Redesigning an antibody Fv against archaeal ribonuclease P protein component 1

The target was ribonuclease P protein component 1 from Archaea: MNPYLTDVIGTSVKIIKHSDSTIVGLEGRVVDERKNILTIETTRGERIVPKTSGILLIGDQEVILERMRLRPEDKMKKTRRKGRR

The starting Fv, numbered sequentially along each chain: VH: QVQLVQSGAEVKKPGASVKVSCKVSGYNFDDLSVHWVRQAPGKGLEWMGGFDSVRDKMIYAQKFQGRVTMTEDTSTDTAYMELSSLRSEDTAVYYCATEDIVSDSLSHFDPWGQGTLVTVSS VL: QSVVTQPPSVSAAPGQKVTISCSGSSSNIGYLKVSWYQQLPGTAPKLLIYDDNKRASGIPDRFSGSKSGTSATLGITGLQTGDEADYYCGTDDFILDEFVFGGGTKLTVL

A model of the two together, with the target as the first chain:
């Protein structure tokens, strides 16, 4: 999957790096994604993770959290034609 | 060179609705999120809502939820904001403004429309 | 009361330096980027600073931005009478799920 082109809701993830050290190592399932946050369900409850400087692991794929706030031009064109009419 | 040109001033009675237009030119409309910001006389800027490209839907400030509708016509590159059940407190200048969503940019507005004065009076 | 706060006014003489503060929280300024806007009397706002500290196109380098913790600062050096305006900071807030502006600061050049 390409986490920069589609949302990651329903995936199992781990935070490898984050500017908030209390979030590093957080592991769970993504239950919501917004412009600036992921919401991750863990064994201890839901946690809000800001998409700041950090790295998310999905399987073996490392994902730059801050880049998940941007939408590539190709995704935007397809989504706009479909969703904004 | 991006330009945002808004519809002209409006005078409305309490209880009516107003629909303000914002035509975008000089840039690819699909690469922008249009937001609406108002400013009452002598007051500060107040964000009303805008298009959220991550969720692919309009997001409205809680204060206006239920009274505001924001739409777009991609065939004319025009955004619209409609505010219903108008009160005297809704007298303000209404601005459209754009956020570039395909570049390395984060939650800032450039450029802005010229503003549309909406006066609500009996 | 605004989620992000600014002083209501500041003043300084021509040629002087002034700073304008913008105080928020971890749900906005602490994790997210700040932008600054100038509004000259009778005109639409104009972007000055984005991404905390980057100048918009055509903005002179006497305008600067910085951020520390949950507070952001706009700096203006070499004040000119043409700088008299209202100045606003703005940022997303991920708890409110809204964009928020500060209350604005009126700059007077004496």
């Amino acid at each position: 999957m390409n986490p920069y082109l589609t949302d990651v809701i329903g995936t199992s993830v781990k935070i490898i790096k984050h500017s908030d050290s209390t979030i590093v190592g957080l592991e769970g399932r993504v239950v919501d994604e917004r412009k600036n946050i992921l919401t991750i369900e863990t064994t201890r409850g839901e946690r809000i993770v800001p998409k700041t400087s950090g790295i998310l692991l999905i399987g073996d794929q490392e994902v730059i959290l801050e880049r998940m706030r941007l939408r590539p031009e190709d995704k935007m064109k397809k989504t706009r034609r479909k969703g904004r009419r | 060179q991006v330009q945002l040109v808004q519809s002209g001033a409006e005078v409305k009675k309490p209880g009516a609705s107003v629909k303000v237009s914002c035509k975008v030119s000089g840039y690819n409309f699909d690469d922008l999120s249009v937001h609406w910001v108002r400013q009452a006389p002598g007051k500060g800027l107040e964000w009303m809502g805008g298009f959220d490209s991550v969720r692919d839907k309009m997001i409205y400030a809680q204060k206006f939820q239920g009274r505001v509708t924001m739409t777009e016509d991609t065939s004319t590159d025009t955004a619209y904001m409609e505010l219903s059940s108008l009160r005297s407190e809704d007298t303000a200048v209404y601005y459209c403004a754009t956020e570039d969503i395909v570049s390395d940019s984060l939650s800032h507005f450039d450029p802005w429309g010229q503003g549309t004065l909406v006066t609500v009076s009996s | 009361q605004s989620v992000v706060t600014q002083p209501p006014s500041v003043s300084a003489a021509p040629g002087q330096k002034v700073t304008i503060s913008c105080s928020g929280s971890s749900s906005n300024i602490g994790y997210l980027k700040v932008s600054w806007y100038q509004q000259l009397p009778g005109t639409a706002p104009k972007l000055l600073i984005y991404d905390d500290n980057k100048r918009a196109s055509g903005i002179p380098d006497r305008f600067s931005g910085s951020k520390s913790g949950t507070s952001a600062t706009l700096g203006i050096t070499g004040l000119q009478t043409g700088d008299e305006a209202d100045y606003y900071c703005g940022t997303d807030d991920f708890i409110l799920d809204e964009f928020v502006f500060g209350g604005g600061t009126k700059l007077t050049v004496l």

Nothing here was measured experimentally; all structures and effects on binding are computational predictions.

The first trial changed heavy serine 53 to tyrosine, heavy serine 103 to alanine and light leucine 32 to phenylalanine. The old residues lay against target Met76, Leu70 (only faintly) and Asn36, respectively. The variant ranked far lower. It could not be placed reliably on the target, so contacts offered no explanation.

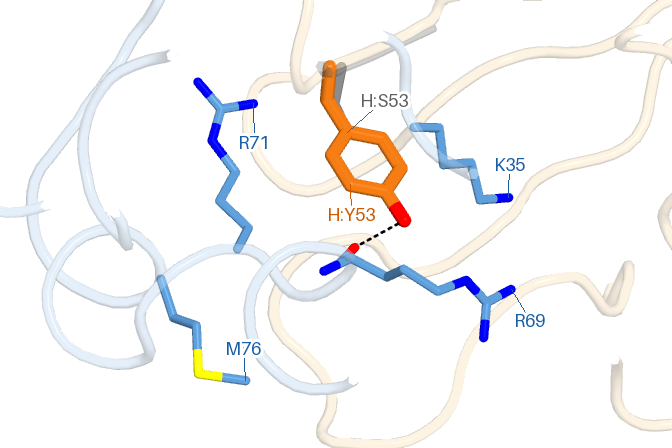
Heavy serine 53 to tyrosine near target Arg71 and Met76, with the old side chain gray, the new one orange and the target blue. Here and below, any dashes link polar atoms that lie close in one sampled model; the discussion ignores those that don't recur across predictions.

The second trial, again from the starting design, changed heavy leucine 32 to proline, heavy arginine 55 to lysine and light phenylalanine 94 to tryptophan. Heavy Leu32 made a backbone hydrogen bond to target Arg80, heavy Arg55 lay against target Arg34, and light Phe94 covered target Ile37, Ile48 and Pro50. Predicted affinity fell sharply. The pose moved and proline, lacking a backbone NH, lost the hydrogen bond. Lysine paired with target Asp32 and tryptophan kept the hydrophobic contacts, leaving no clear single cause.

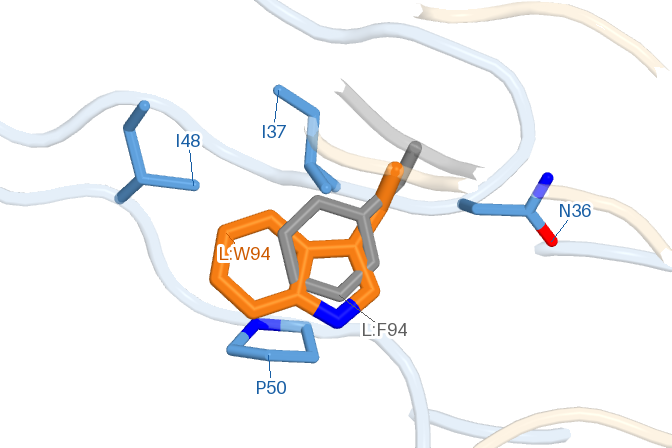
Light phenylalanine 94 to tryptophan beside target Ile37, Ile48 and Pro50.

Next came heavy isoleucine 101 to tyrosine, valine 102 to proline and serine 105 to arginine, with light aspartate 97 to tyrosine. Heavy Ile101 and Val102 shared target Met76, heavy Ser105 grazed target Leu70, and light Asp97 formed a salt bridge with target Arg34. The predicted loss was large. No dependable pose emerged, though removing that acid while reshaping CDR-H3 may have been responsible.

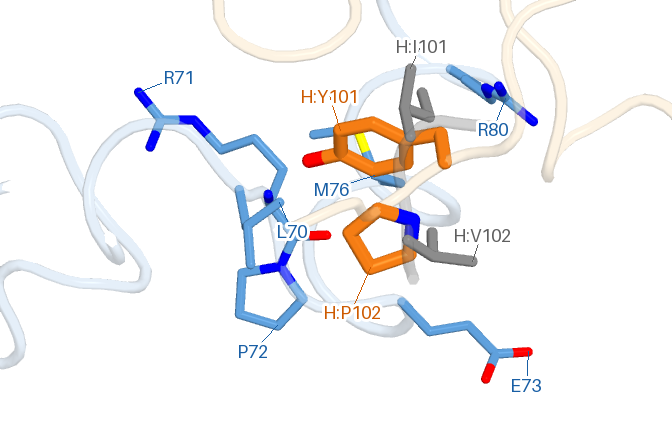
Heavy isoleucine 101 to tyrosine and valine 102 to proline, overlaid on the parent's pose near target Glu73 and Met76.

The fourth trial combined heavy aspartate 30 to isoleucine, heavy serine 53 to isoleucine and light tyrosine 31 to glutamate. The heavy residues touched target Arg80 and Met76, while light Tyr31 hydrogen-bonded to target Asp20 and rested on Pro50 and Thr52. This design ranked lower. The isoleucines found contacts and glutamate bonded to target Ser19 and Thr52, but the ring packing and Asp20 bond disappeared, probably a poor exchange.

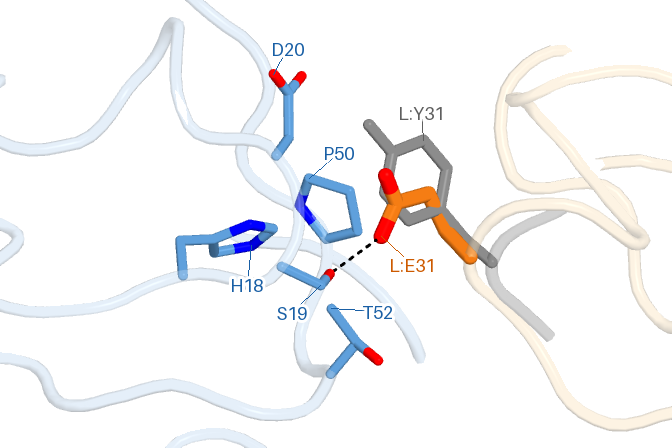
Light tyrosine 31 to glutamate near target Ser19, Asp20 and Thr52.

The fifth trial changed heavy aspartate 30 to glutamine, heavy isoleucine 101 to aspartate and light phenylalanine 94 to tyrosine. These positions met target Arg80, Met76 and the Ile37 patch, respectively. The combination was predicted to weaken binding greatly. Yet glutamine gained a backbone hydrogen bond and aspartate a salt bridge, both to target Arg80, and tyrosine stayed on the patch. The contacts did not explain the loss.

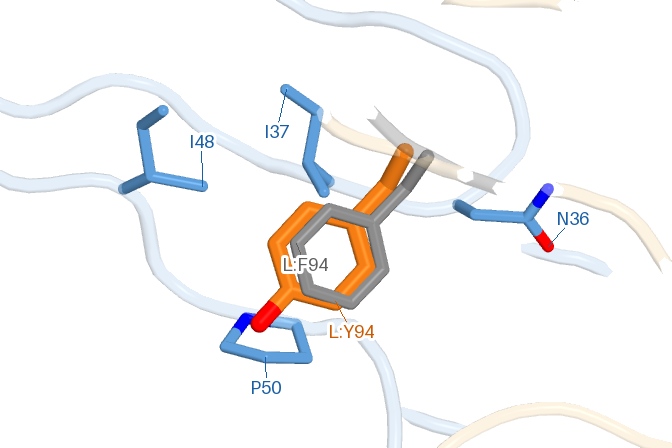
Light phenylalanine 94 to tyrosine beside target Ile37, Ile48 and Pro50.

Light phenylalanine 94 to tyrosine returned in the sixth trial, with light leucine 32 to valine and heavy phenylalanine 51 to methionine. Light Leu32 touched target Asn36, and heavy Phe51 had no consistent partner. Predicted affinity fell. Both light positions kept their contacts, but the pose shifted and light Tyr31 lost its bond to target Asp20. A hydroxyl at light 94 may have suited the hydrophobic patch poorly.

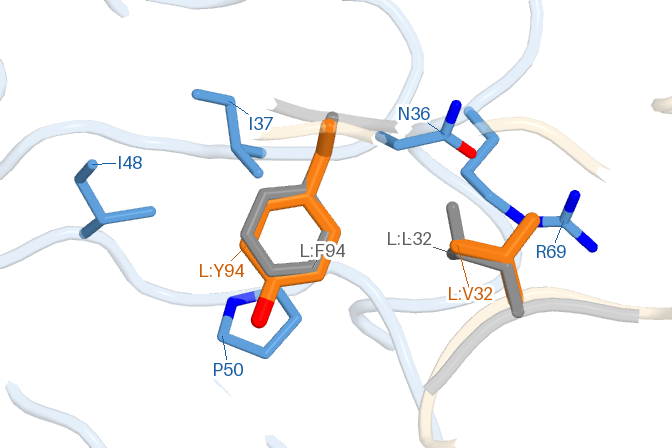
Light phenylalanine 94 to tyrosine and leucine 32 to valine near target Asn36, Ile37 and Ile48.

The seventh trial made four heavy replacements: leucine 32 to glutamate, valine 54 to isoleucine, leucine 106 to proline and serine 107 to glycine. Heavy Leu32 and Ser107 hydrogen-bonded to target Arg80 and Lys35, respectively; heavy Val54 touched target Lys35 and Arg71, and heavy Leu106 touched target Arg69. The variant ranked higher and became the parent, carrying all four forward.

In a shifted pose, heavy Ile54 reached target Glu33, Arg34, Lys35, Arg69 and Leu70, heavy Pro106 added target Leu70, and light Lys33 paired with target Glu66. Lysine and arginine have long aliphatic stems that accept hydrophobic neighbours, so broader packing plausibly outweighed the loss of both hydrogen bonds. No replacement could be credited alone.

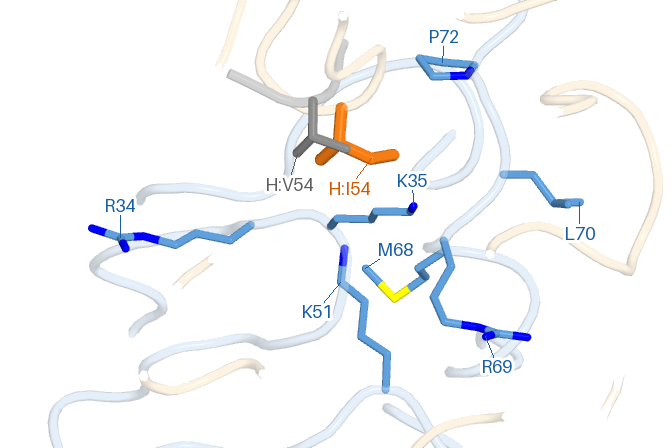
Heavy valine 54 to isoleucine among target Arg34, Lys35, Arg69 and Leu70.

The eighth trial changed heavy asparagine 28 to threonine, arginine 55 to glycine and isoleucine 101 to proline. The asparagine had no lasting contact, the arginine lay on target Arg34, and the isoleucine now only brushed target Leu70 and Arg71. It ranked far worse than the new parent. Proline reached target Met76, but glycine gave up the Arg34 packing. Heavy Asp52 moved onto target Arg34 and Lys35 while light Tyr31 left target Asp20 and Pro50, probably a costly rearrangement.

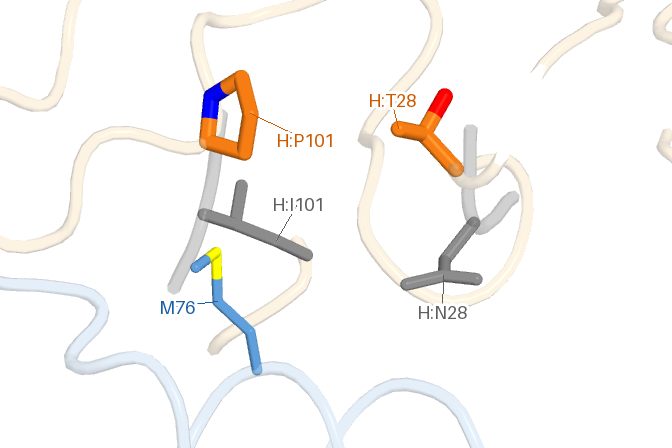
Heavy isoleucine 101 to proline and asparagine 28 to threonine, with target Met76 and the parent overlaid on the variant's pose.

The ninth trial repeated heavy asparagine 28 to threonine and arginine 55 to glycine, adding light tyrosine 31 to glycine at the contact with target Asp20 and Pro50. The result was a predicted loss. Heavy Asp52 moved in again, the glycines scarcely reached the target, and other light residues lost contacts with target Glu66, Asn36 and Ile37. Removing two large side chains likely left the pose poorly supported.

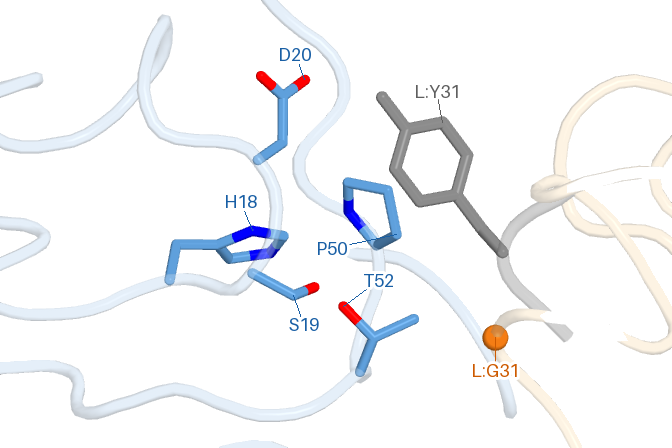
Light tyrosine 31 to glycine near target Asp20, Pro50 and Thr52.

The tenth trial changed heavy isoleucine 54 to phenylalanine, heavy isoleucine 101 to valine and light phenylalanine 94 to tyrosine. The first was nestled around target Lys35 and Leu70, the second was marginal, and the third covered the hydrophobic patch. Predicted affinity dropped steeply. Phenylalanine added target Arg71 and Pro72, and valine met target Arg71 and Met76. However, light Tyr31 again lost its bond to target Asp20, suggesting that extra packing could not offset a disturbed light chain.

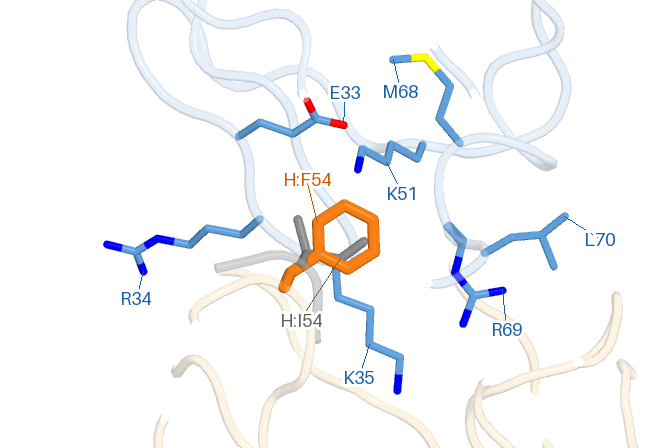
Heavy isoleucine 54 to phenylalanine among target Glu33, Arg34, Lys35 and Leu70.

The eleventh trial combined heavy serine 53 to tyrosine and serine 103 to tyrosine with light tyrosine 31 to leucine and aspartate 97 to glutamate. Both serines skimmed target Leu70, while the light residues held target Asp20 and Arg34. The design ranked lower. The new tyrosines hydrogen-bonded to target Arg69 and Glu73, and glutamate preserved the salt bridge. Leucine, like glutamate and glycine at light 31, lost target Asp20 and Pro50, a likely shared weakness.

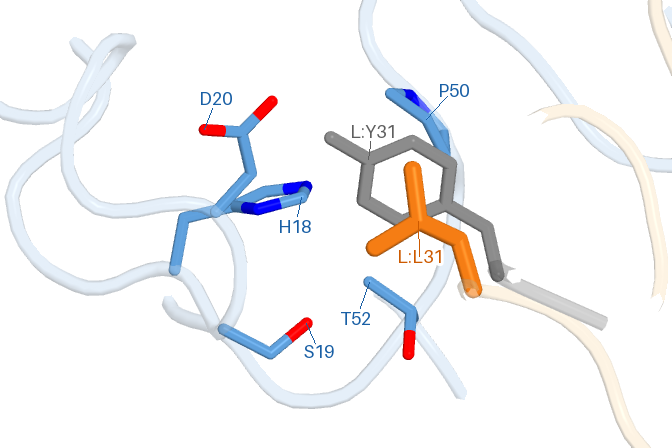
Light tyrosine 31 to leucine near target Asp20, Pro50 and Thr52.

The twelfth trial changed heavy phenylalanine 29 to proline, glutamate 99 to serine and isoleucine 101 to leucine. Only the glutamate had a firm contact, a salt bridge with target Lys35. Binding was predicted to weaken markedly. The modelled complex was too uncertain to interpret, but serine could not have supplied the missing charge.

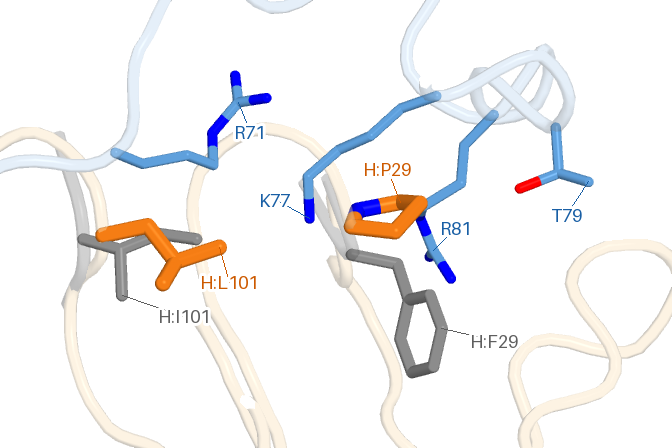
Heavy isoleucine 101 to leucine and phenylalanine 29 to proline, overlaid on the parent's pose near target Arg71 and Arg81.

The thirteenth trial changed heavy phenylalanine 29 to tyrosine, aspartate 56 to serine and serine 103 to phenylalanine, plus light phenylalanine 94 to histidine. The heavy residues had little or no contact, whereas light Phe94 spanned its patch. This variant ranked far lower. The pose moved and heavy Phe103 found target Lys78, but histidine kept only target Ile37. Its more polar ring probably covered that hydrophobic surface poorly.

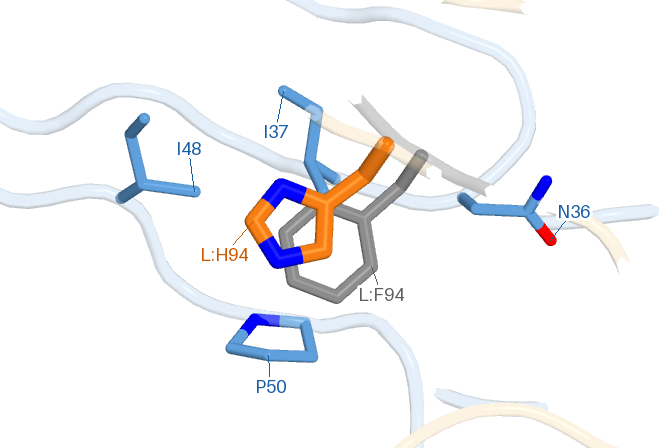
Light phenylalanine 94 to histidine beside target Ile37, Ile48 and Pro50.

The fourteenth trial changed heavy phenylalanine 29 to valine, aspartate 30 to histidine, serine 53 to asparagine and glutamate 99 to aspartate. Apart from the glutamate's bridge to target Lys35, their contacts were faint or absent. Predicted affinity fell. The bridge survived in a shifted pose; the shorter acid may have forced that movement, but the contacts did not settle it.

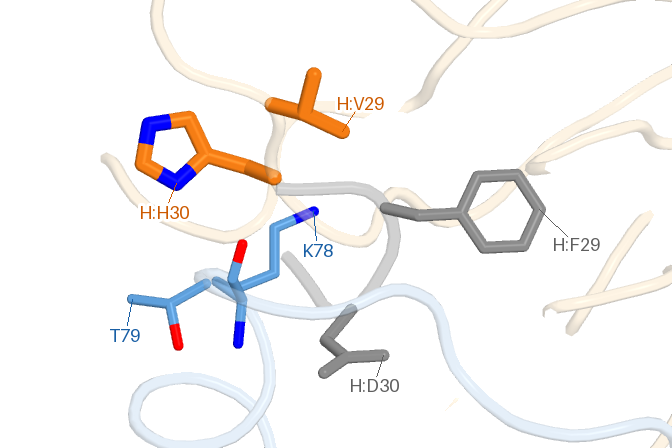
Heavy aspartate 30 to histidine and phenylalanine 29 to valine near target Lys78 and Thr79, with the parent overlaid on the variant's pose.

The fifteenth trial changed heavy phenylalanine 29 to leucine, isoleucine 101 to lysine and aspartate 104 to glutamine. The phenylalanine had no regular partner, and the other two only grazed the target around Leu70. Together they gave a predicted gain and were kept. Lysine formed a salt bridge with target Glu73 despite nearby Arg81, while glutamine lay against target Arg67 and made a backbone hydrogen bond to Arg69. Heavy Ser53 also bonded to the backbone of target Arg71, and the leucine stayed unengaged. Turning marginal contacts into specific polar ones probably helped.

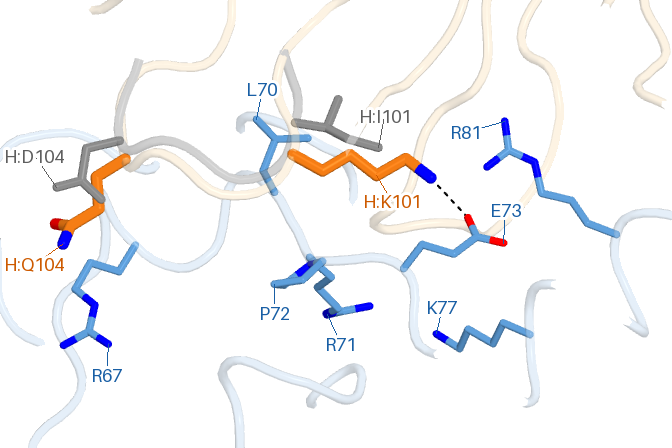
Heavy isoleucine 101 to lysine and aspartate 104 to glutamine near target Arg67, Glu73 and Arg81.

That design, carrying the seven heavy replacements of the seventh and fifteenth trials, ranked above the start and best overall: VH: QVQLVQSGAEVKKPGASVKVSCKVSGYNLDDESVHWVRQAPGKGLEWMGGFDSIRDKMIYAQKFQGRVTMTEDTSTDTAYMELSSLRSEDTAVYYCATEDKVSQSPGHFDPWGQGTLVTVSS VL: QSVVTQPPSVSAAPGQKVTISCSGSSSNIGYLKVSWYQQLPGTAPKLLIYDDNKRASGIPDRFSGSKSGTSATLGITGLQTGDEADYYCGTDDFILDEFVFGGGTKLTVL

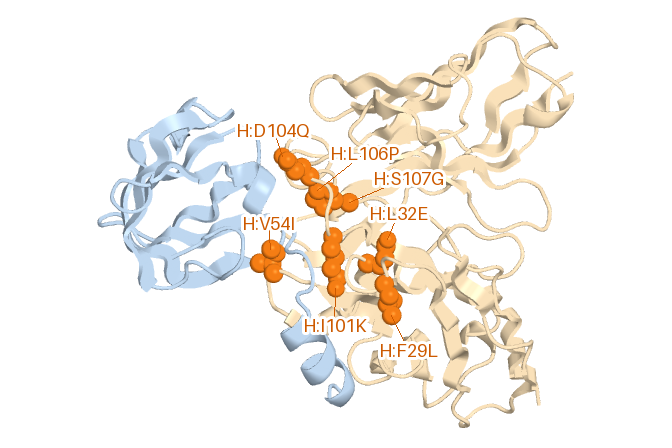
The final complex, with the target pale blue, the binder pale orange and the changed side chains as orange spheres.

For this target, the predictions favored acids facing its basic residues: heavy Glu99 and light Asp92 for target Lys35, and light Asp97 for target Arg34. They favored phenylalanine at light 94 over target Ile37, Ile48 and Pro50, and tyrosine at light 31, offering a ring for target Pro50 and a hydrogen bond for Asp20. Predicted gains came with aliphatic packing from heavy Ile54 and Pro106, a positive charge at heavy 101 facing target Glu73, and a neutral amide at heavy 104.

The predictions argued against replacing those two light aromatics, removing the paired acids or enlarging heavy Ser53. Even heavy Arg55, beside a like charge, was never replaced in a higher-ranking design. Since replacements always came in groups, these preferences remained inferences, and added contacts alone were a poor guide to predicted affinity.